# A nanobody against a DUF433 domain-containing protein

The starting design is a nanobody modelled against a DUF433 domain-containing protein from Alphaproteobacteria.

Target: MTIKVAVRSDVVCDPTVMSGDPVVRGTRVPAETILAYLRAGYSAQEIFTDYPSLPIDGIDAVIRWAEATHGADWRSPETAAADR

Starting nanobody: QVQLQESGGGLVQAGGSLRLSCTTSGFTYGILIVSWFRQAPGEEREFVGAIVVSDGSTYYADSVKGRFTISRDNAKNTFYLQMNSLKTEDTAVYYCAATNKREPDVDEPEEWDYWGQGTQVTVSS

A model of the two together, with the target as the first chain:
Amino acid sequence: MTIKVAVRSDVVCDPTVMSGDPVVRGTRVPAETILAYLRAGYSAQEIFTDYPSLPIDGIDAVIRWAEATHGADWRSPETAAADR
Amino acid sequence: QVQLQESGGGLVQAGGSLRLSCTTSGFTYGILIVSWFRQAPGEEREFVGAIVVSDGSTYYADSVKGRFTISRDNAKNTFYLQMNSLKTEDTAVYYCAATNKREPDVDEPEEWDYWGQGTQVTVSS
Repeated sequence: MTIKVAVRSDVVCDPTVMSGDPVVRGTRVPAETILAYLRAGYSAQEIFTDYPSLPIDGIDAVIRWAEATHGADWRSPETAAADR
Repeated sequence: QVQLQESGGGLVQAGGSLRLSCTTSGFTYGILIVSWFRQAPGEEREFVGAIVVSDGSTYYADSVKGRFTISRDNAKNTFYLQMNSLKTEDTAVYYCAATNKREPDVDEPEEWDYWGQGTQVTVSS
């Protein structure tokens, strides 16, 4: 019998990586940068082309982080600036 | 490189408790899972349990469920194995291990990329 584990990617702040700015864990890719791509309507393929170090679920991780940070309306640039 | 160092092993009476520590250093930001294994003389390394770094989820071998608990400190450099209700069968060298694999079979020793040197735990009756 084996115990299989699947690790879901997340966004973390680590002071040794990008001065503690939020990044996709295990990379130096800023979560805010990926969020900006998503808000601008770039495809996942375009994002992975520009950030090949992202894990396959890295965009999903940023989406979850954006929802937690900016709320359900995170796609709107207004939510990033205005936070209510 | 990632380095792992166990501490806290020793002699303890059956029924007693002991807490092991695993201190991580090096390029630790890529580590996804930390585990504990143990090995008694003449036996293969046996999975004890694992913790997923990102969400704190824990997994245990059936032989230790309810008695052993894995945790980490808030500084995120140290992982603990709290061992309660110890039995003589728990006597072994205990190892911590780490991997950057996203979908490992955590109870298979070959899945782990980094290993500590081990700390001896001896449970006397």

The nanobody's CDR3 runs along the target's N-terminal segment, where binder residues R102, P104 and V106 form backbone-to-backbone hydrogen bonds with target V7, V5 and I3, respectively. Binder L32, I33, F47, V52 and Y59 gather around those same nonpolar residues, while Y29 in CDR1 reaches a separate patch at target V17 and G26. Numbering is sequential along each chain and follows no antibody scheme.

Every structure and every effect on binding described here is computed, not measured. Each variant is made from the best design so far, called the reference, and compared with it.

## Y29F and V34T

Binder Y29 rests against target V17 and G26, whereas V34 has no lasting contact with the target. With both replaced, the modelled interaction gets stronger, and this variant becomes the reference.

F29 keeps the old contacts and adds target V12, D14, V23, R25 and T27. Losing the hydroxyl may let the ring settle further in, or T34 may help indirectly by shaping CDR1. The paired edits leave the cause open.

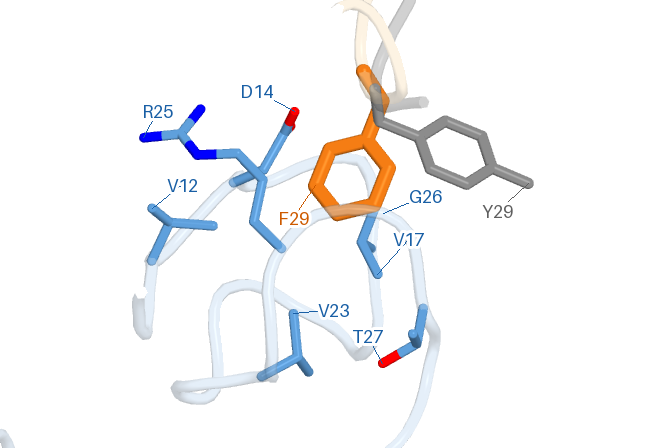
Y29F among target V12, D14, V17, V23 and R25 to T27, with the old side chain gray, the new one orange and the target blue. The close-ups each come from a single predicted structure, whose polar contacts are dashed; the text follows the consensus of the predictions, so the two can differ.

## R102P and P104V

Besides pairing with target V7, binder R102 hydrogen-bonds to S9 and the R25 backbone and touches P55. Binder P104 pairs with target V5. The variant is a far poorer predicted binder and is dropped.

No reliable pose emerges. Proline lacks both an amide hydrogen and arginine's reach, while valine at 104 may loosen the loop, so either edit could upset the pairing.

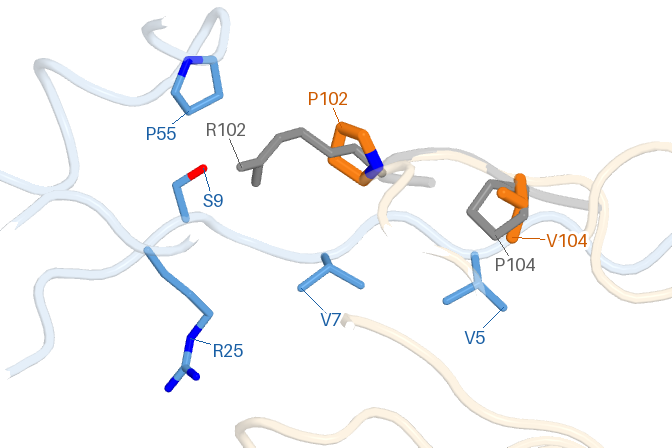
R102P and P104V with target V5, V7, S9, R25 and P55.

## G30S

Binder G30 only grazes target G26. With serine here, the design is expected to be a stronger binder, and the edit is carried forward.

S30 makes no closer contact, but neighboring F29 gains target R28 and leaves D14 and R25. Serine, being less flexible than glycine, may act by steadying CDR1.

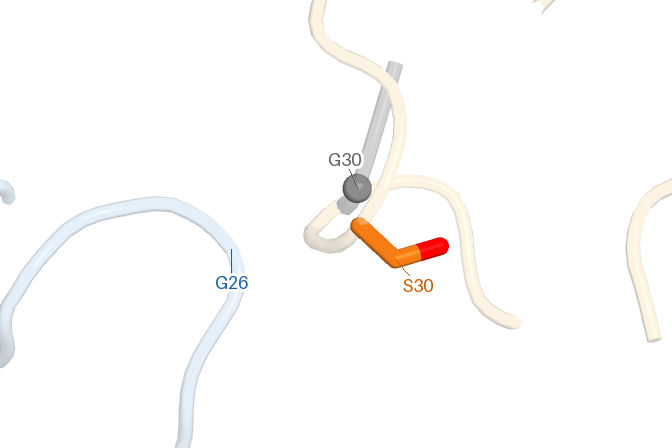
G30S beside target G26.

## S30I

Isoleucine replaces the serine that skims target G26. The modelled interaction gets weaker, so S30 stays.

I30 remains at the margin, while binder L32 gains contact with target V7 and D107 bonds to the target T2 backbone. These gains do not explain the decline; a bulky, branched residue may suit the loop less well.

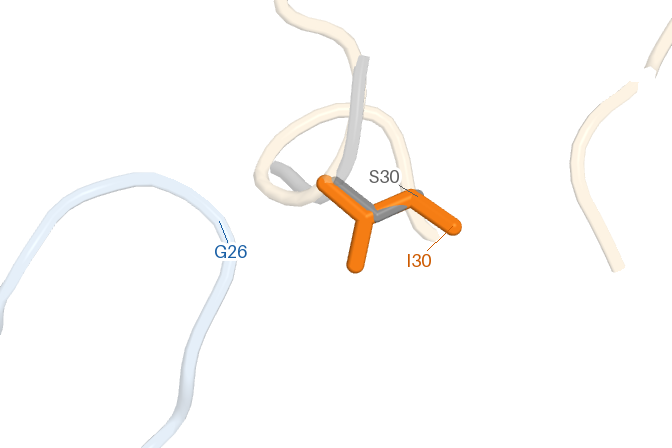
S30I beside target G26.

## V106R

Binder V106 pairs with the backbone of target I3 and nestles against I3 and V5. Arginine makes this a much poorer predicted binder, and the reference stands.

The complex cannot be placed with confidence. A long, charged side chain probably fits badly against this nonpolar surface.

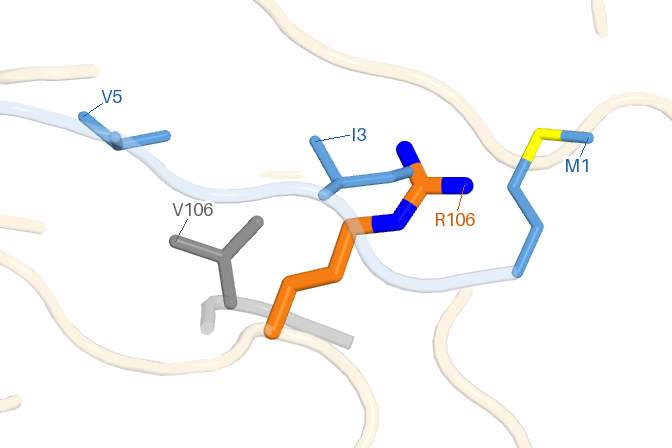
V106R laid onto the reference pose, with target M1, I3 and V5.

## I33L and V106N

Binder I33 lies against target V5 and V7, and V106 against I3 and V5. The variant is expected to be a far weaker binder, and neither edit is kept.

Its pose is uncertain. Polar asparagine may spoil the nonpolar fit at 106, as arginine seems to, though leucine's different shape at 33 could contribute.

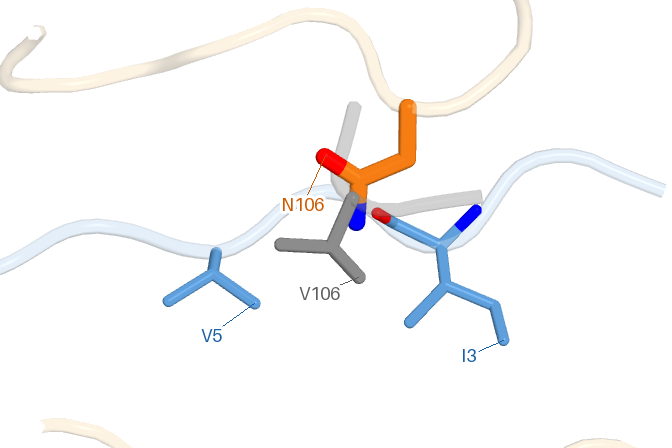
V106N laid onto the reference pose, with target I3 and V5.

## D105S

Binder D105 touches target T2 and forms a salt bridge with K4. With serine, the modelled interaction is essentially unchanged, and the reference keeps D105.

S105 only brushes target T2, I3 and K4. The salt bridge apparently adds little, perhaps because water competes for both charges.

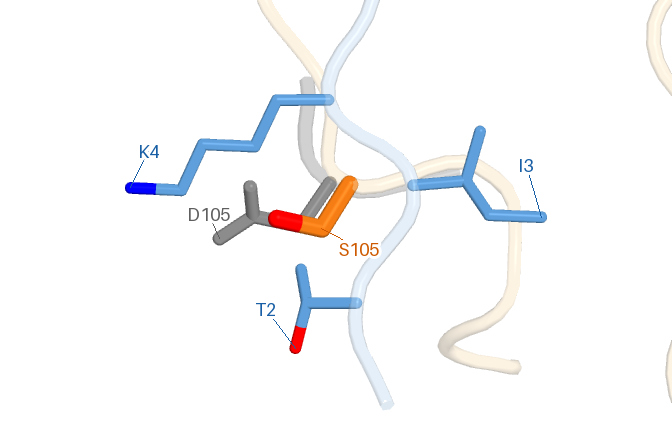
D105S with target T2, I3 and K4.

## E103V and D105G

Binder E103 contacts target A6 and hydrogen-bonds through its backbone to K4, the salt-bridge partner of D105. Replacing both gives a far poorer predicted binder, which is set aside.

No dependable binding geometry is found. Glycine may slacken the paired stretch of CDR3, or valine may distort it; their effects cannot be separated.

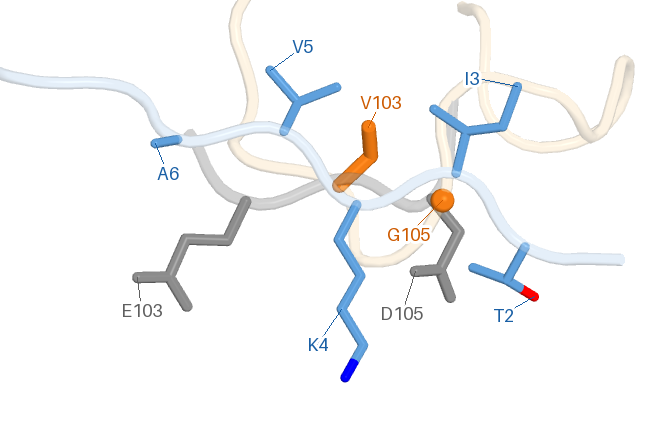
E103V and D105G along target T2 to A6.

## L32W and D107N

In the reference, binder L32 leans on target R25, while D107 touches target T2 and I3 and hydrogen-bonds to the I3 backbone. The modelled interaction gets much weaker, and both edits are discarded.

The variant has no convincing pose. Tryptophan may be too large, or neutral asparagine a poorer partner for the target backbone.

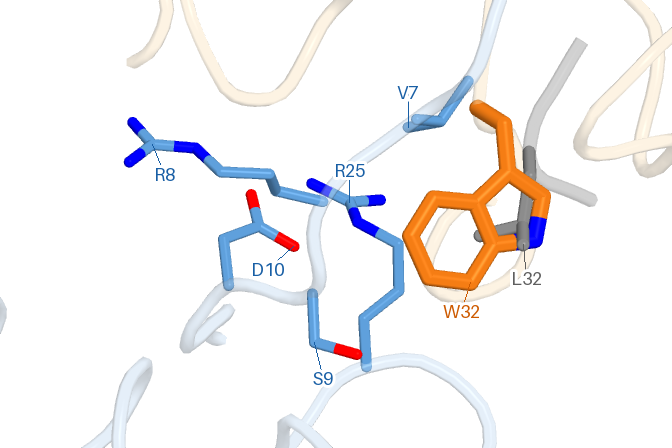
L32W near target V7 to D10 and R25.

## D107F

Here D107, with its bond to the target I3 backbone, is replaced alone. The result is a poorer predicted binder, so aspartate remains.

F107 contacts target M1, T2 and I3, but its ring cannot supply that bond. Binder D105 bonds to I3 instead and gives up its salt bridge, E103 loses target K4, and F47 loses target I3. The added nonpolar contact seems not to repay this rearrangement.

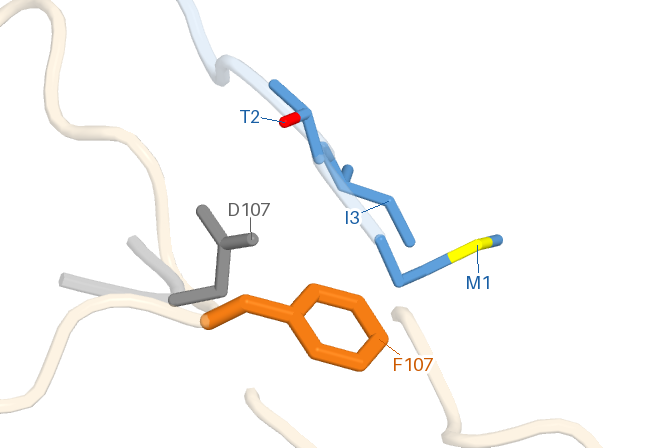
D107F with target M1, T2 and I3.

## F29Y

Binder F29 sits against target V17, G26 and R28, and this edit restores the starting tyrosine. The variant is a better predicted binder and becomes the reference.

Y29 holds those contacts and adds target T27, and its hydroxyl may suit this partly polar patch. The earlier gain from Y29F with V34T may therefore have come from T34, or S30 may have changed which ring fits best.

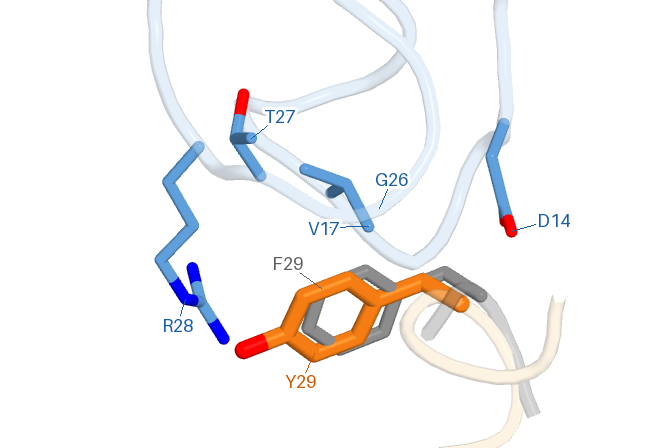
F29Y with target D14, V17, G26, T27 and R28.

## S54I and Y59H

In CDR2, S54 touches target R25, and Y59 covers target I3 and V5. The edited design is expected to be a much weaker binder and is not retained.

I54 meets target V7, R8 and D10 instead, and H59 keeps only V5. Binder L32 gains target V7, while Y29 trades target G26, T27 and R28 for D14 and a backbone bond to R25. Reduced cover of I3 or the altered CDR1 contacts could be responsible.

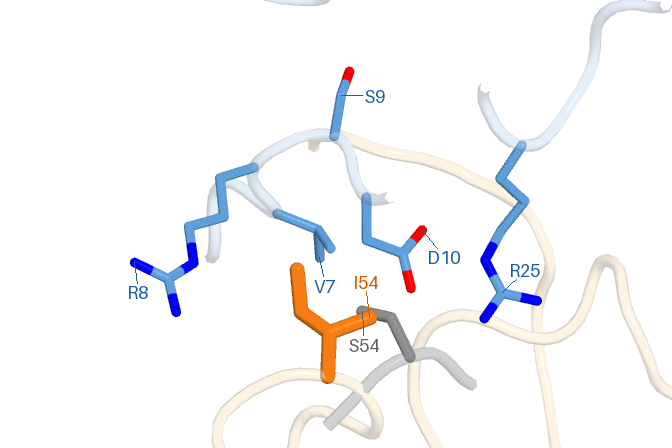
S54I near target V7 to D10 and R25.

## S54K and D107L

These edits replace the serine beside target R25 and the aspartate bonded to target I3. The modelled interaction gets far weaker, leaving the reference in place.

K54 forms a salt bridge with target D10, but L107 scarcely reaches M1 and I3, and the pose shifts. Binder Y29 slides from target V17, G26 and T27 toward D14 and P15. The new charge pair apparently cannot offset the lost bond and the displacement.

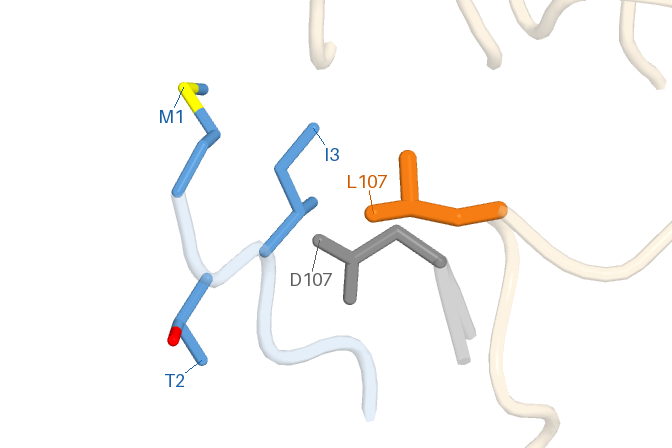
D107L with target M1, T2 and I3.

## D105E

This edit lengthens the acidic side chain that touches target T2 and bridges to K4. The variant is expected to be a weaker binder, and D105 stays.

E105 retains T2 but loses the bridge. Since serine loses it without penalty, the likelier cost is glutamate's extra length or flexibility.

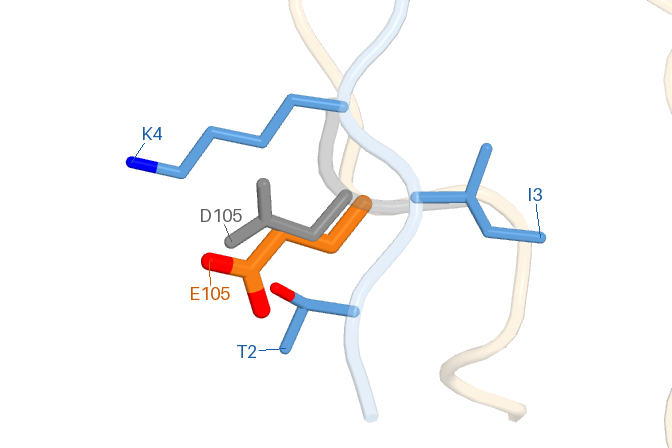
D105E with target T2, I3 and K4.

## R102H

Binder R102 links target V7, S9, R25 and P55. Histidine yields a far poorer predicted binder and is not adopted.

H102 preserves the V7 pairing, the S9 bond and the P55 contact, and also rests against V7, but the bond to the R25 backbone disappears. Arginine's reach and charge probably help tie these separate target segments together.

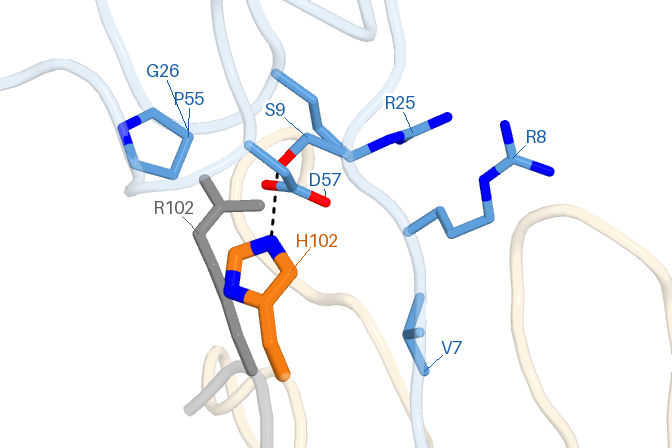
R102H with target V7 to S9, R25, G26, P55 and D57.

## Y59E and R102Y

Binder Y59 covers target I3 and V5, while R102 bonds to target V7, S9 and R25. With both edited, the modelled interaction gets much weaker, and the reference is unchanged.

No trustworthy pose results. Glutamate would bring charge to a nonpolar patch, and tyrosine cannot reproduce arginine's bonding, so either may be at fault.

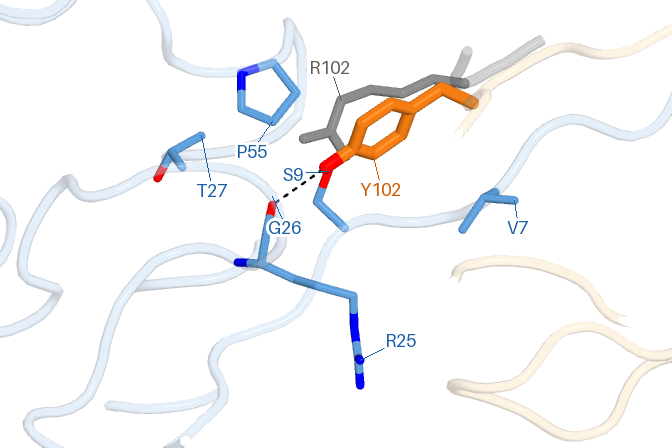
R102Y with target V7, S9, R25 to T27 and P55.

## The final design: G30S and V34T

The best design overall: QVQLQESGGGLVQAGGSLRLSCTTSGFTYSILITSWFRQAPGEEREFVGAIVVSDGSTYYADSVKGRFTISRDNAKNTFYLQMNSLKTEDTAVYYCAATNKREPDVDEPEEWDYWGQGTQVTVSS

With position 29 back to tyrosine, it differs from the start only by G30S and V34T. It is a far better predicted binder, and its modelled interface is moderately confident. Neither new residue makes substantial target contact, which suggests an indirect effect through CDR1.

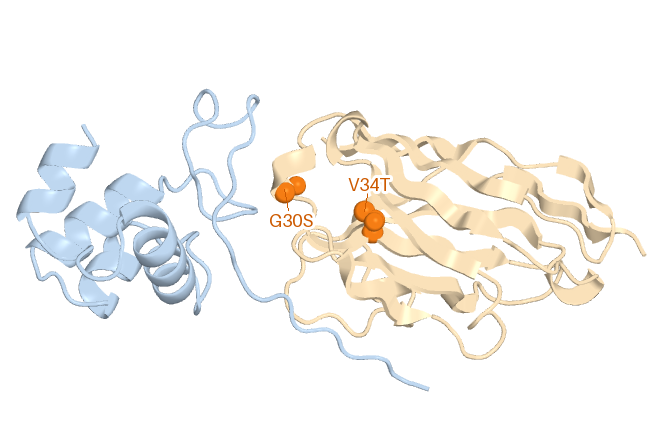
The final complex, with the target pale blue, the binder pale orange and the side chains that differ from the start as orange spheres.

## What this target wants

The predictions favor a CDR3 whose backbone pairs with target I3, V5 and V7. They favor arginine at binder position 102 to reach target R25, a compact nonpolar valine at 106, and aspartate at 107 to bond to the target I3 backbone. Binder I33, F47, V52 and Y59 complete the nonpolar cover, though none is tested alone. In CDR1, the preferred combination is tyrosine at 29, serine at 30 and threonine at 34.

Position 105 tolerates serine in place of aspartate. The predictions disfavor glutamate there, along with isoleucine at 30, histidine at 102, arginine at 106 and phenylalanine at 107. More broadly, they discourage adding contacts at the expense of hydrogen bonds to the target's backbone.